Designing an antibody Fv against DNA polymerase III subunit alpha

The surface this antibody covered on bacterial DNA polymerase III subunit alpha was mostly beta strand, with some loop and helix residues. It mixed hydrophobic side chains with several glutamates and an arginine. The target sequence may represent only one domain of the protein.

Target: MNNNLLRMVYFEQEDILHLTLSAEPEAGCVEISPHITAELNEQGELIGIEIMNARAFLRDVILETVQAKLLQLSRAPTA

Starting Fv: VH: QVQLVQSGAEVKKPGASVKVSCKAFGYTFTDYYIHWVRQAPGQGLEWVGWIDPEDGVTNYAQKFQGRVTMTRDTSISTAYMELSRLRSDDTAVYYCARALGARRSIGIWGQGTMVTVSS VL: DIQMTQSPSSVSASVGDRVTIACRASESISSHLNWYQQRPGKAPQLLIYAASNLASGVPSRFSGSGSGTDFTLTINSLQPEDFATYYCQQVSNLPYTFGGGTKLEIK

Predicted complex (target, then binder):
């Protein structure tokens, strides 16, 4: 899977973040968690992501990532 | 105010083609998918297809594949649906509609365009 | 194609009543279901998206529930303006099929 992001749009009124990974026709979608839908082409490959309740999702992911990295840095041996 | 305004009613003979226009107002045209949905008189709703106005990528219901073409002109914020080889059972009101940020959810509908196919 | 079956096809009810409308999918659609209201002579309007999310401007007497194959639209305390036909639509797999509709008549 290509990790390049073609487009990201935030829809403030619905609090939805949409990521376009490939400019291909969508054939179907799969709910991978209560607020996250994977958009798929005819071959079942990921071409987009729809995230509902995006502010809460991003806040939690960002906080968890930053806290984990801070812990790693505090444990890193100095040369 | 978000609004979709469609072209006027059409009367066609079997075998002809029709092209319905849908002009968008009040929002960034390329941010939202446009769906096309039809409704035969006294009947339910039938999804025809959608277009991403940003890049022109389309999906059509299999029933219409080969007869429908959806396009757009971003310079005038207008979407089009052309249906060819018309039959009497294509008689319907044709709606364009804008999705929400949830692309599969249709939020804002045009007023509809009646297409009548008769001999 | 995923078939959507609505029941009942029509219902008569009085102002103030509670009405439920059912929608069943021929295969699982997770929560990818929309509900629409169409008043006579008008274009449809979105009521509910993703099974249970109320669209902007829709009165709170409308609610949606369900996931998988069985879904319900509930209207609490019917108002005269709720006289309309209601449609469900699956948006899990192309083509995005609608149910056959439920006509709600106010006595």
């Amino acid at each position: 899977m290509n990790n390049n992001l073609l487009r990201m749009v935030y829809f403030e009124q619905e609090d939805i973040l949409h990521l376009t990974l490939s400019a291909e026709p969508e054939a179907g979608c799969v709910e991978i968690s209560p607020h996250i839908t994977a958009e798929l082409n005819e071959q079942g490959e990921l071409i987009g992501i729809e995230i509902m309740n995006a502010r809460a999702f991003l806040r939690d992911v960002i906080l968890e990532t930053v806290q984990a990295k801070l812990l790693q840095l505090s444990r890193a041996p100095t040369a | 105010q978000v609004q979709l305004v469609q072209s006027g009613a059409e009367v066609k003979k079997p075998g002809a083609s029709v092209k319905v226009s849908c002009k968008a107002f009040g929002y960034t045209f390329t941010d939202y998918y446009i769906h096309w949905v039809r409704q035969a008189p006294g009947q339910g709703l039938e999804w025809v297809g959608w277009i991403d106005p940003e890049d022109g990528v389309t999906n059509y219901a299999q029933k219409f594949q080969g007869r429908v073409t959806m396009t757009r002109d971003t310079s005038i914020s207008t979407a089009y649906m052309e249906l060819s080889r018309l039959r009497s059972d294509d008689t319907a009101v044709y709606y364009c509609a804008r999705a929400l940020g949830a692309r599969r959810s249709i939020g804002i509908w045009g007023q509809g365009t009646m297409v009548t196919v008769s001999s | 194609d995923i078939q959507m079956t609505q029941s009942p096809s029509s219902v008569s009810a009085s102002v103030g009543d509670r009405v439920t409308i059912a929608c069943r999918a021929s295969e699982s659609i997770s929560s990818h279901l929309n509900w629409y209201q169409q008043r006579p002579g008008k274009a449809p309007q979105l009521l509910i998206y993703a099974a249970s999310n109320l669209a902007s401007g829709v009165p709170s007497r409308f609610s949606g529930s369900g996931s998988g194959t069985d879904f319900t639209l509930t209207i609490n305390s019917l108002q005269p303006e709720d006289f309309a036909t209601y449609y469900c639509q699956q948006v899990s797999n192309l083509p995005y099929t609608f149910g056959g509709g439920t006509k709600l008549e106010i006595k």

Every structure and every ranking of binding described here came from computation, and none from experiment. Residues are numbered sequentially along each chain, without an antibody numbering scheme.

In the starting model, heavy-chain loops met target Arg7, Phe11, His18, Pro25 and an acidic group of Glu26, Glu39 and Glu50. The light chain covered target Ala27, Cys29, Glu31, Thr37 and Met52. Each candidate was built on the running best and compared with it, beginning with this Fv.

1. Heavy-chain D55E+R103Y changed an aspartate that grazed target Ala23 and a CDR-H3 arginine that packed against and hydrogen-bonded to target His18, near the like-charged Arg7. The candidate ranked far lower and was dropped. It gave no reliable model of the complex, so contacts could not explain the result or separate the two substitutions.

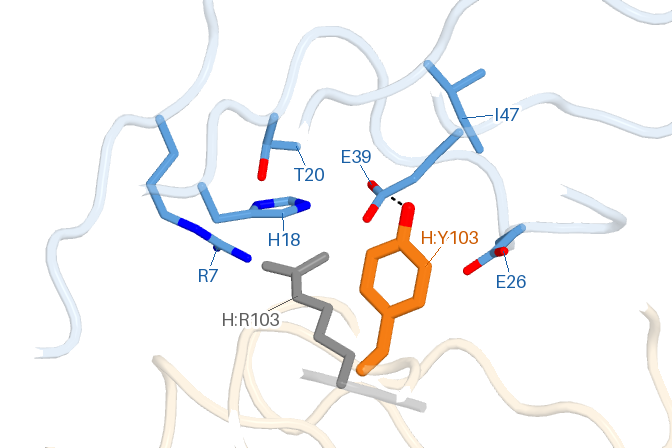
Heavy-chain R103Y, with the old side chain gray, the new one orange and target residues including Arg7, His18 and Glu39 blue. Only one of the repeated predictions is pictured each time, with dashes for its possible hydrogen bonds; a bond that most other predictions lack is treated as absent in the text.

2. Light-chain L94S replaced a CDR-L3 leucine resting on target Ala27. The ranking hardly moved, and the starting Fv remained the running best. Serine made a backbone-to-backbone hydrogen bond with the same alanine, suggesting that a bulky side chain was dispensable here.

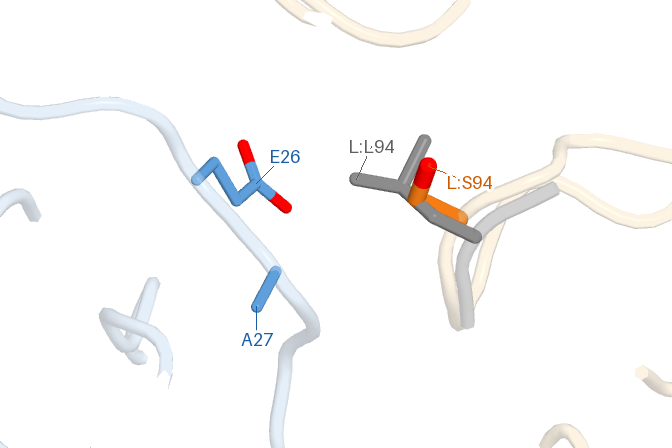
Light-chain L94S beside target Glu26 and Ala27.

3. Heavy-chain D55N came with light-chain H32F+S92L. The aspartate had skimmed target Ala23, the CDR-L1 histidine had touched target Cys29 and Glu31 and hydrogen-bonded to Thr37, and the serine had shared a backbone hydrogen bond with Cys29. This candidate ranked higher and became the running best. Phenylalanine spread across target Cys29, Val30, Glu31 and Thr37, leucine lay against Cys29, and asparagine stayed marginal. Broader nonpolar coverage of these strands may have outweighed some light-chain packing lost elsewhere, although no substitution was isolated.

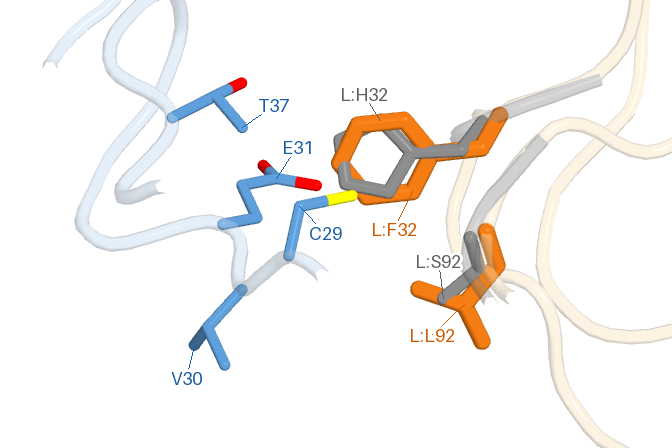
Light-chain H32F+S92L with target Cys29, Val30, Glu31 and Thr37.

4. Heavy-chain Y32R exchanged a CDR-H1 tyrosine that leaned on target Phe11. A higher ranking made this the new running best. Arginine kept the Phe11 contact and added a salt bridge to target Glu14, which heavy-chain Arg98 now also engaged. Arginine probably suited the spot because its long stem could cover the ring while its charged tip reached the acid.

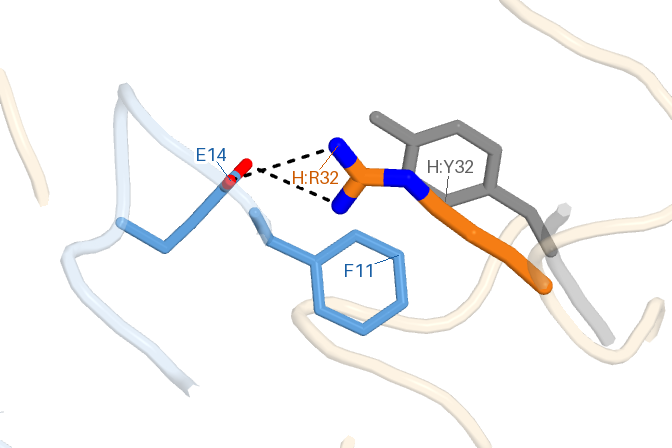
Heavy-chain Y32R next to target Phe11 and Glu14.

5. Heavy-chain D31F+V57W+G101H enlarged an aspartate on target Val9, a valine on target Pro25 and a CDR-H3 glycine just brushing target Phe11, Ile16 and Glu50. The combination ranked much lower and was discarded. Each new residue had nevertheless gained contacts with the target: phenylalanine reached Arg7, tryptophan reached Ala23, and histidine pressed on Ile16 and hydrogen-bonded to Glu50. However, heavy-chain Leu100 left target Ile16, and light-chain Ser31 lost its backbone hydrogen bond to target Glu31. The extra bulk may have disturbed the surrounding fit.

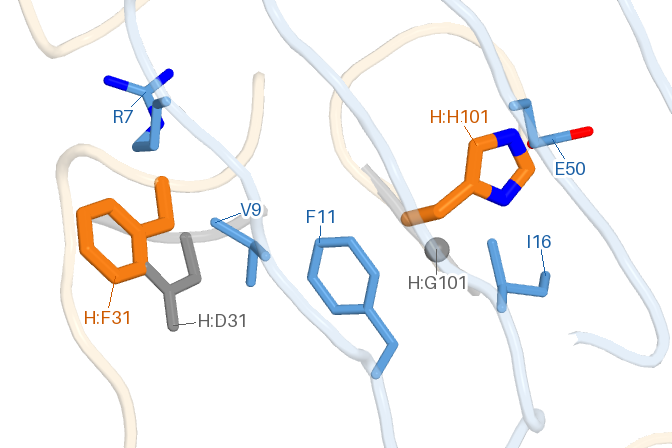
Heavy-chain D31F+G101H among target Arg7, Val9, Phe11, Ile16 and Glu50.

6. Heavy-chain N59D put a negative charge on a CDR-H2 residue in glancing contact with target Glu26. It ranked about level and was not kept. Aspartate also scarcely reached the glutamate, which may be why the like charges carried no evident cost.

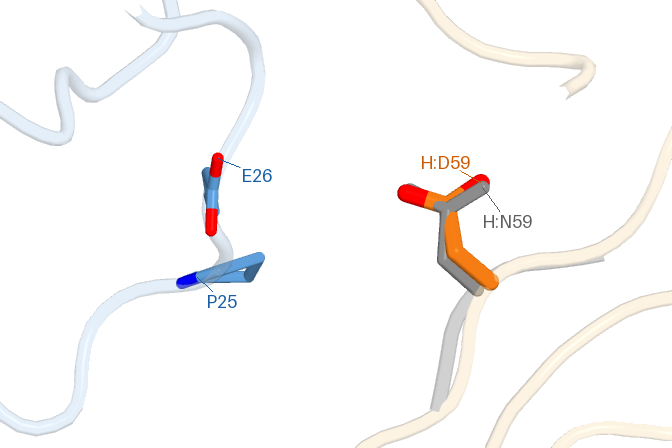
Heavy-chain N59D near target Pro25 and Glu26.

7. Heavy-chain R98Y+R104L removed two CDR-H3 arginines, the first paired with target Glu14 and the second paired with target Glu26 while touching Cys29. The result ranked far below the running best, which stood. Tyrosine only grazed target Phe11, leucine found no lasting partner, and heavy-chain Arg32 lost its own Glu14 bridge. Lost charge pairing was the likely cause, though each arginine's share was unresolved.

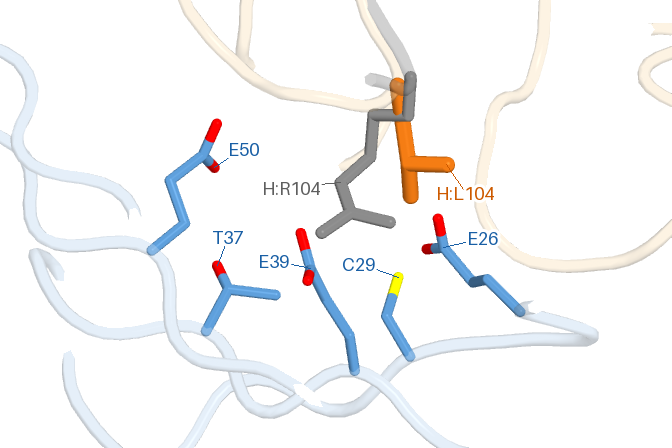
Heavy-chain R104L with target Glu26, Cys29, Thr37, Glu39 and Glu50.

8. Heavy-chain R32Y and light-chain F32H restored two starting residues. The arginine had engaged target Phe11 and Glu14, while the phenylalanine had covered target Cys29, Val30, Glu31 and Thr37. Together the reversions ranked much lower, and neither was adopted. Tyrosine held Phe11, but both Glu14 bridges vanished, and histidine made only faint contact with Glu31 and Thr37. This agreed with candidate 4 and hinted that the phenylalanine mattered too, without isolating it.

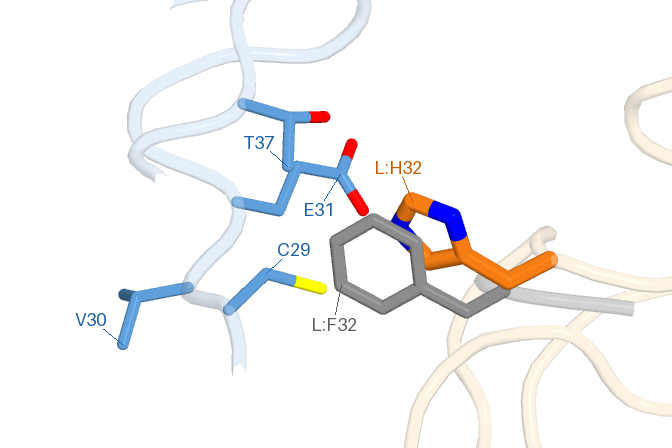
Light-chain F32H against target Cys29, Val30, Glu31 and Thr37.

9. Heavy-chain D31I+E54W replaced an aspartate touching target Val9 and a CDR-H2 glutamate salt-bridged to target Arg7. With the ranking essentially unchanged, the running best stayed. Isoleucine contacted target Val9 and Phe11, and tryptophan lay along Arg7. New packing may have roughly offset the missing salt bridge.

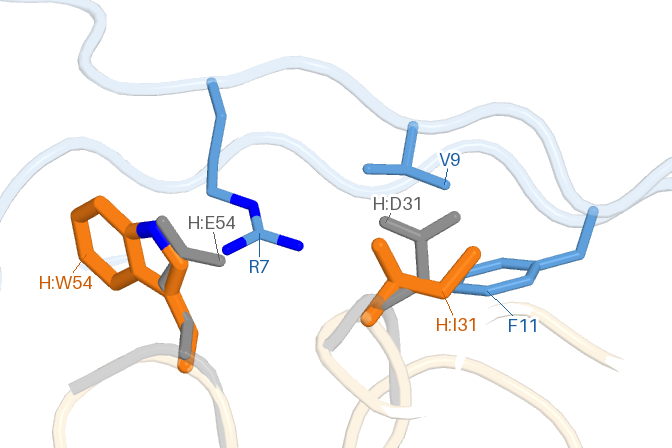
Heavy-chain D31I+E54W alongside target Arg7, Val9 and Phe11.

10. Heavy-chain R32K+R103S was combined with light-chain V91M. The first arginine had contacted target Phe11 and Glu14, the second by now bridged to target Glu39, and the CDR-L3 valine lightly touched target Cys29. The candidate ranked far lower and was set aside. Its placement on the target was too uncertain to read contacts from. Weaker pairing with the acids was plausible, but whether lysine alone could replace arginine remained unknown.

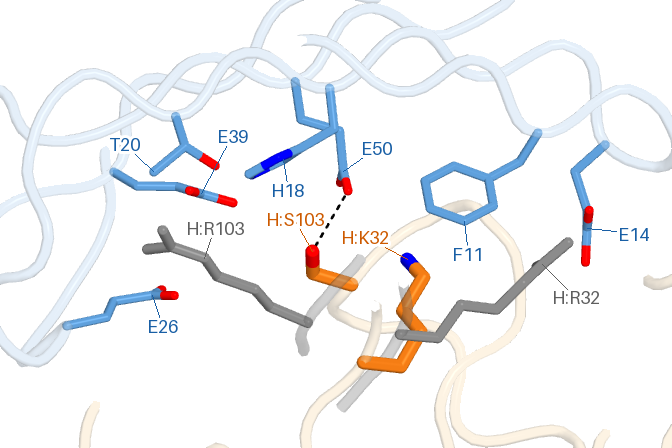
Heavy-chain R32K+R103S with target residues including Phe11, Glu14, Glu26 and Glu39.

11. Heavy-chain D31N+G101R altered the aspartate on target Val9 and the glycine close to target Phe11, Ile16 and Glu50. A much lower ranking ruled the pair out. Asparagine retained Val9, while arginine contacted Ile16 and formed a salt bridge with Glu50. The two contacts lost in candidate 5 disappeared again, as did the bridge from heavy-chain Arg98 to target Glu14. Heavy-chain position 101 may need glycine's small size or flexibility, although both candidates also changed position 31.

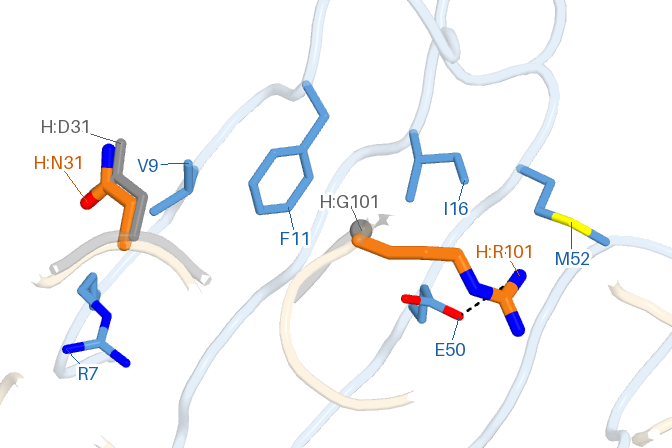
Heavy-chain D31N+G101R amid target residues including Val9, Ile16 and Glu50.

12. Heavy-chain I106A shortened a CDR-H3 residue with no persistent target contact, and light-chain S31R replaced the serine that made a backbone hydrogen bond to target Glu31. The pair ranked higher and was carried forward. Arginine packed against Glu31 without a salt bridge, alanine stayed off the target, and light-chain Ser56 gained a hydrogen bond to target Gln13. Extra positive charge near an acidic surface could have helped, as could a resettled CDR-H3, but the contacts did not decide between them.

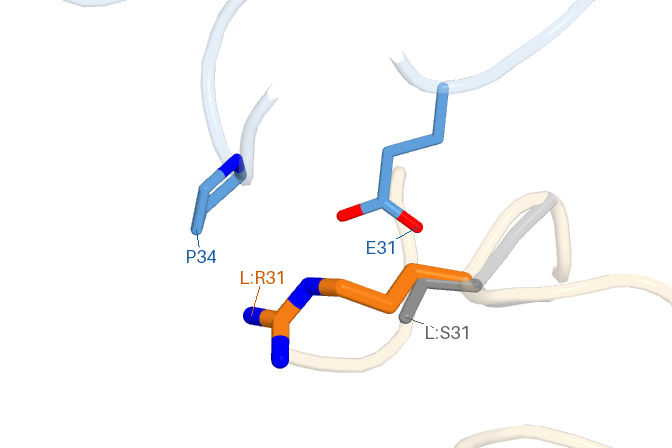
Light-chain S31R beside target Glu31 and Pro34.

13. Heavy-chain N55L changed the CDR-H2 asparagine at the fringe of target Ala23. The candidate ranked on a par with the running best, so asparagine stayed. Leucine made fuller contact with Ala23, and target Arg7 traded a salt bridge with heavy-chain Asp31 for one with Asp52. Packing at this edge apparently offered little net benefit.

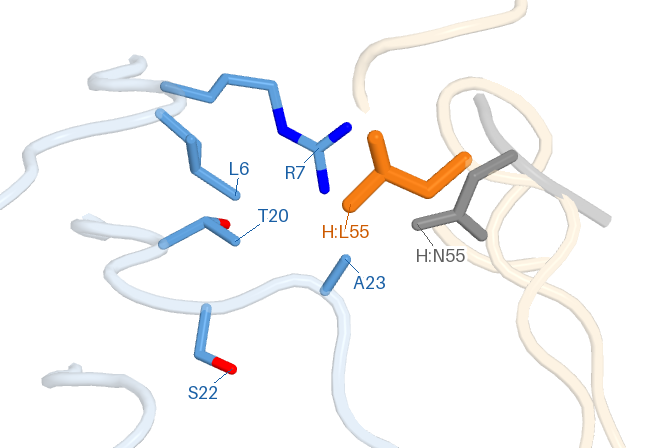
Heavy-chain N55L near target Arg7, Ser22 and Ala23.

14. Heavy-chain T30D+R103S accompanied light-chain S56L. The threonine had made a backbone hydrogen bond to target Arg7, the arginine had bridged to target Glu26 and Glu39, and the CDR-L2 serine had hydrogen-bonded to target Gln13. This set ranked lower and was not retained. Aspartate and the new serine merely brushed the former partners, while leucine had no stable contact. Any of these polar losses could have contributed.

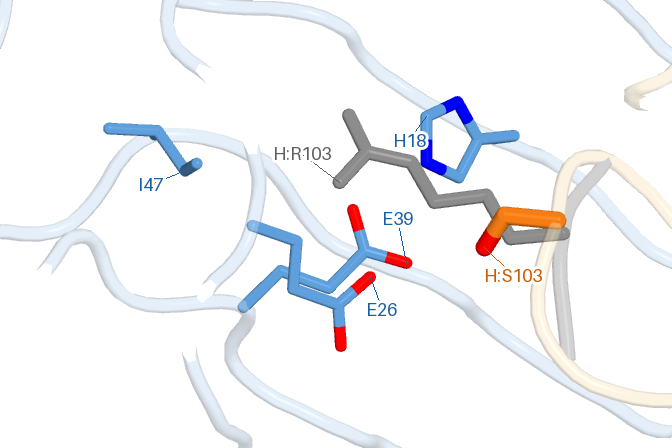
Heavy-chain R103S with target His18, Glu26, Glu39 and Ile47.

15. Light-chain L92F put an aromatic ring in place of the leucine on target Cys29. The ranking held steady, and leucine was retained. Phenylalanine touched the same cysteine, so its larger surface seemed to add little.

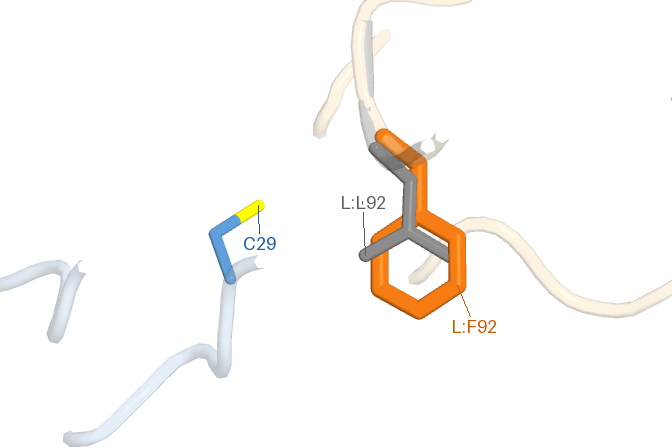
Light-chain L92F next to target Cys29.

The overall best was candidate 12, carrying heavy-chain Y32R+D55N+I106A and light-chain S31R+H32F+S92L. It ranked far higher than the starting Fv in predicted binding, and its interface was modelled with confidence.

Final Fv: VH: QVQLVQSGAEVKKPGASVKVSCKAFGYTFTDRYIHWVRQAPGQGLEWVGWIDPENGVTNYAQKFQGRVTMTRDTSISTAYMELSRLRSDDTAVYYCARALGARRSAGIWGQGTMVTVSS VL: DIQMTQSPSSVSASVGDRVTIACRASESISRFLNWYQQRPGKAPQLLIYAASNLASGVPSRFSGSGSGTDFTLTINSLQPEDFATYYCQQVLNLPYTFGGGTKLEIK

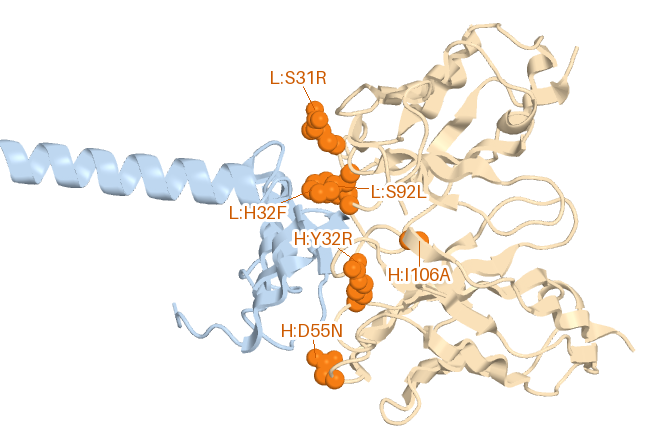
The whole final complex, with the target pale blue, the binder pale orange and side chains that differ from the start as orange spheres.

For this target, the predictions favored arginines facing the glutamates. The cleanest evidence was for heavy-chain Arg32, which covered target Phe11 and paired with Glu14. Heavy-chain Arg98 shared that glutamate, while heavy-chain Arg103 and Arg104 engaged target Glu26 and Glu39. Every candidate that removed one of these arginines ranked lower, though always alongside other substitutions.

Over the target strands around Cys29 and Glu31, the favored designs had light-chain phenylalanine at 32, leucine or phenylalanine at 92, and arginine at 31, all positions first changed in combinations. Heavy-chain 31, 54, 55 and 59 and light-chain 94 accepted at least some substitutions without a clear shift. The predictions argued against stripping positive charge from CDR-H3 and against candidates that enlarged heavy-chain Gly101, where even a new salt bridge came with lost contacts elsewhere and a much lower rank.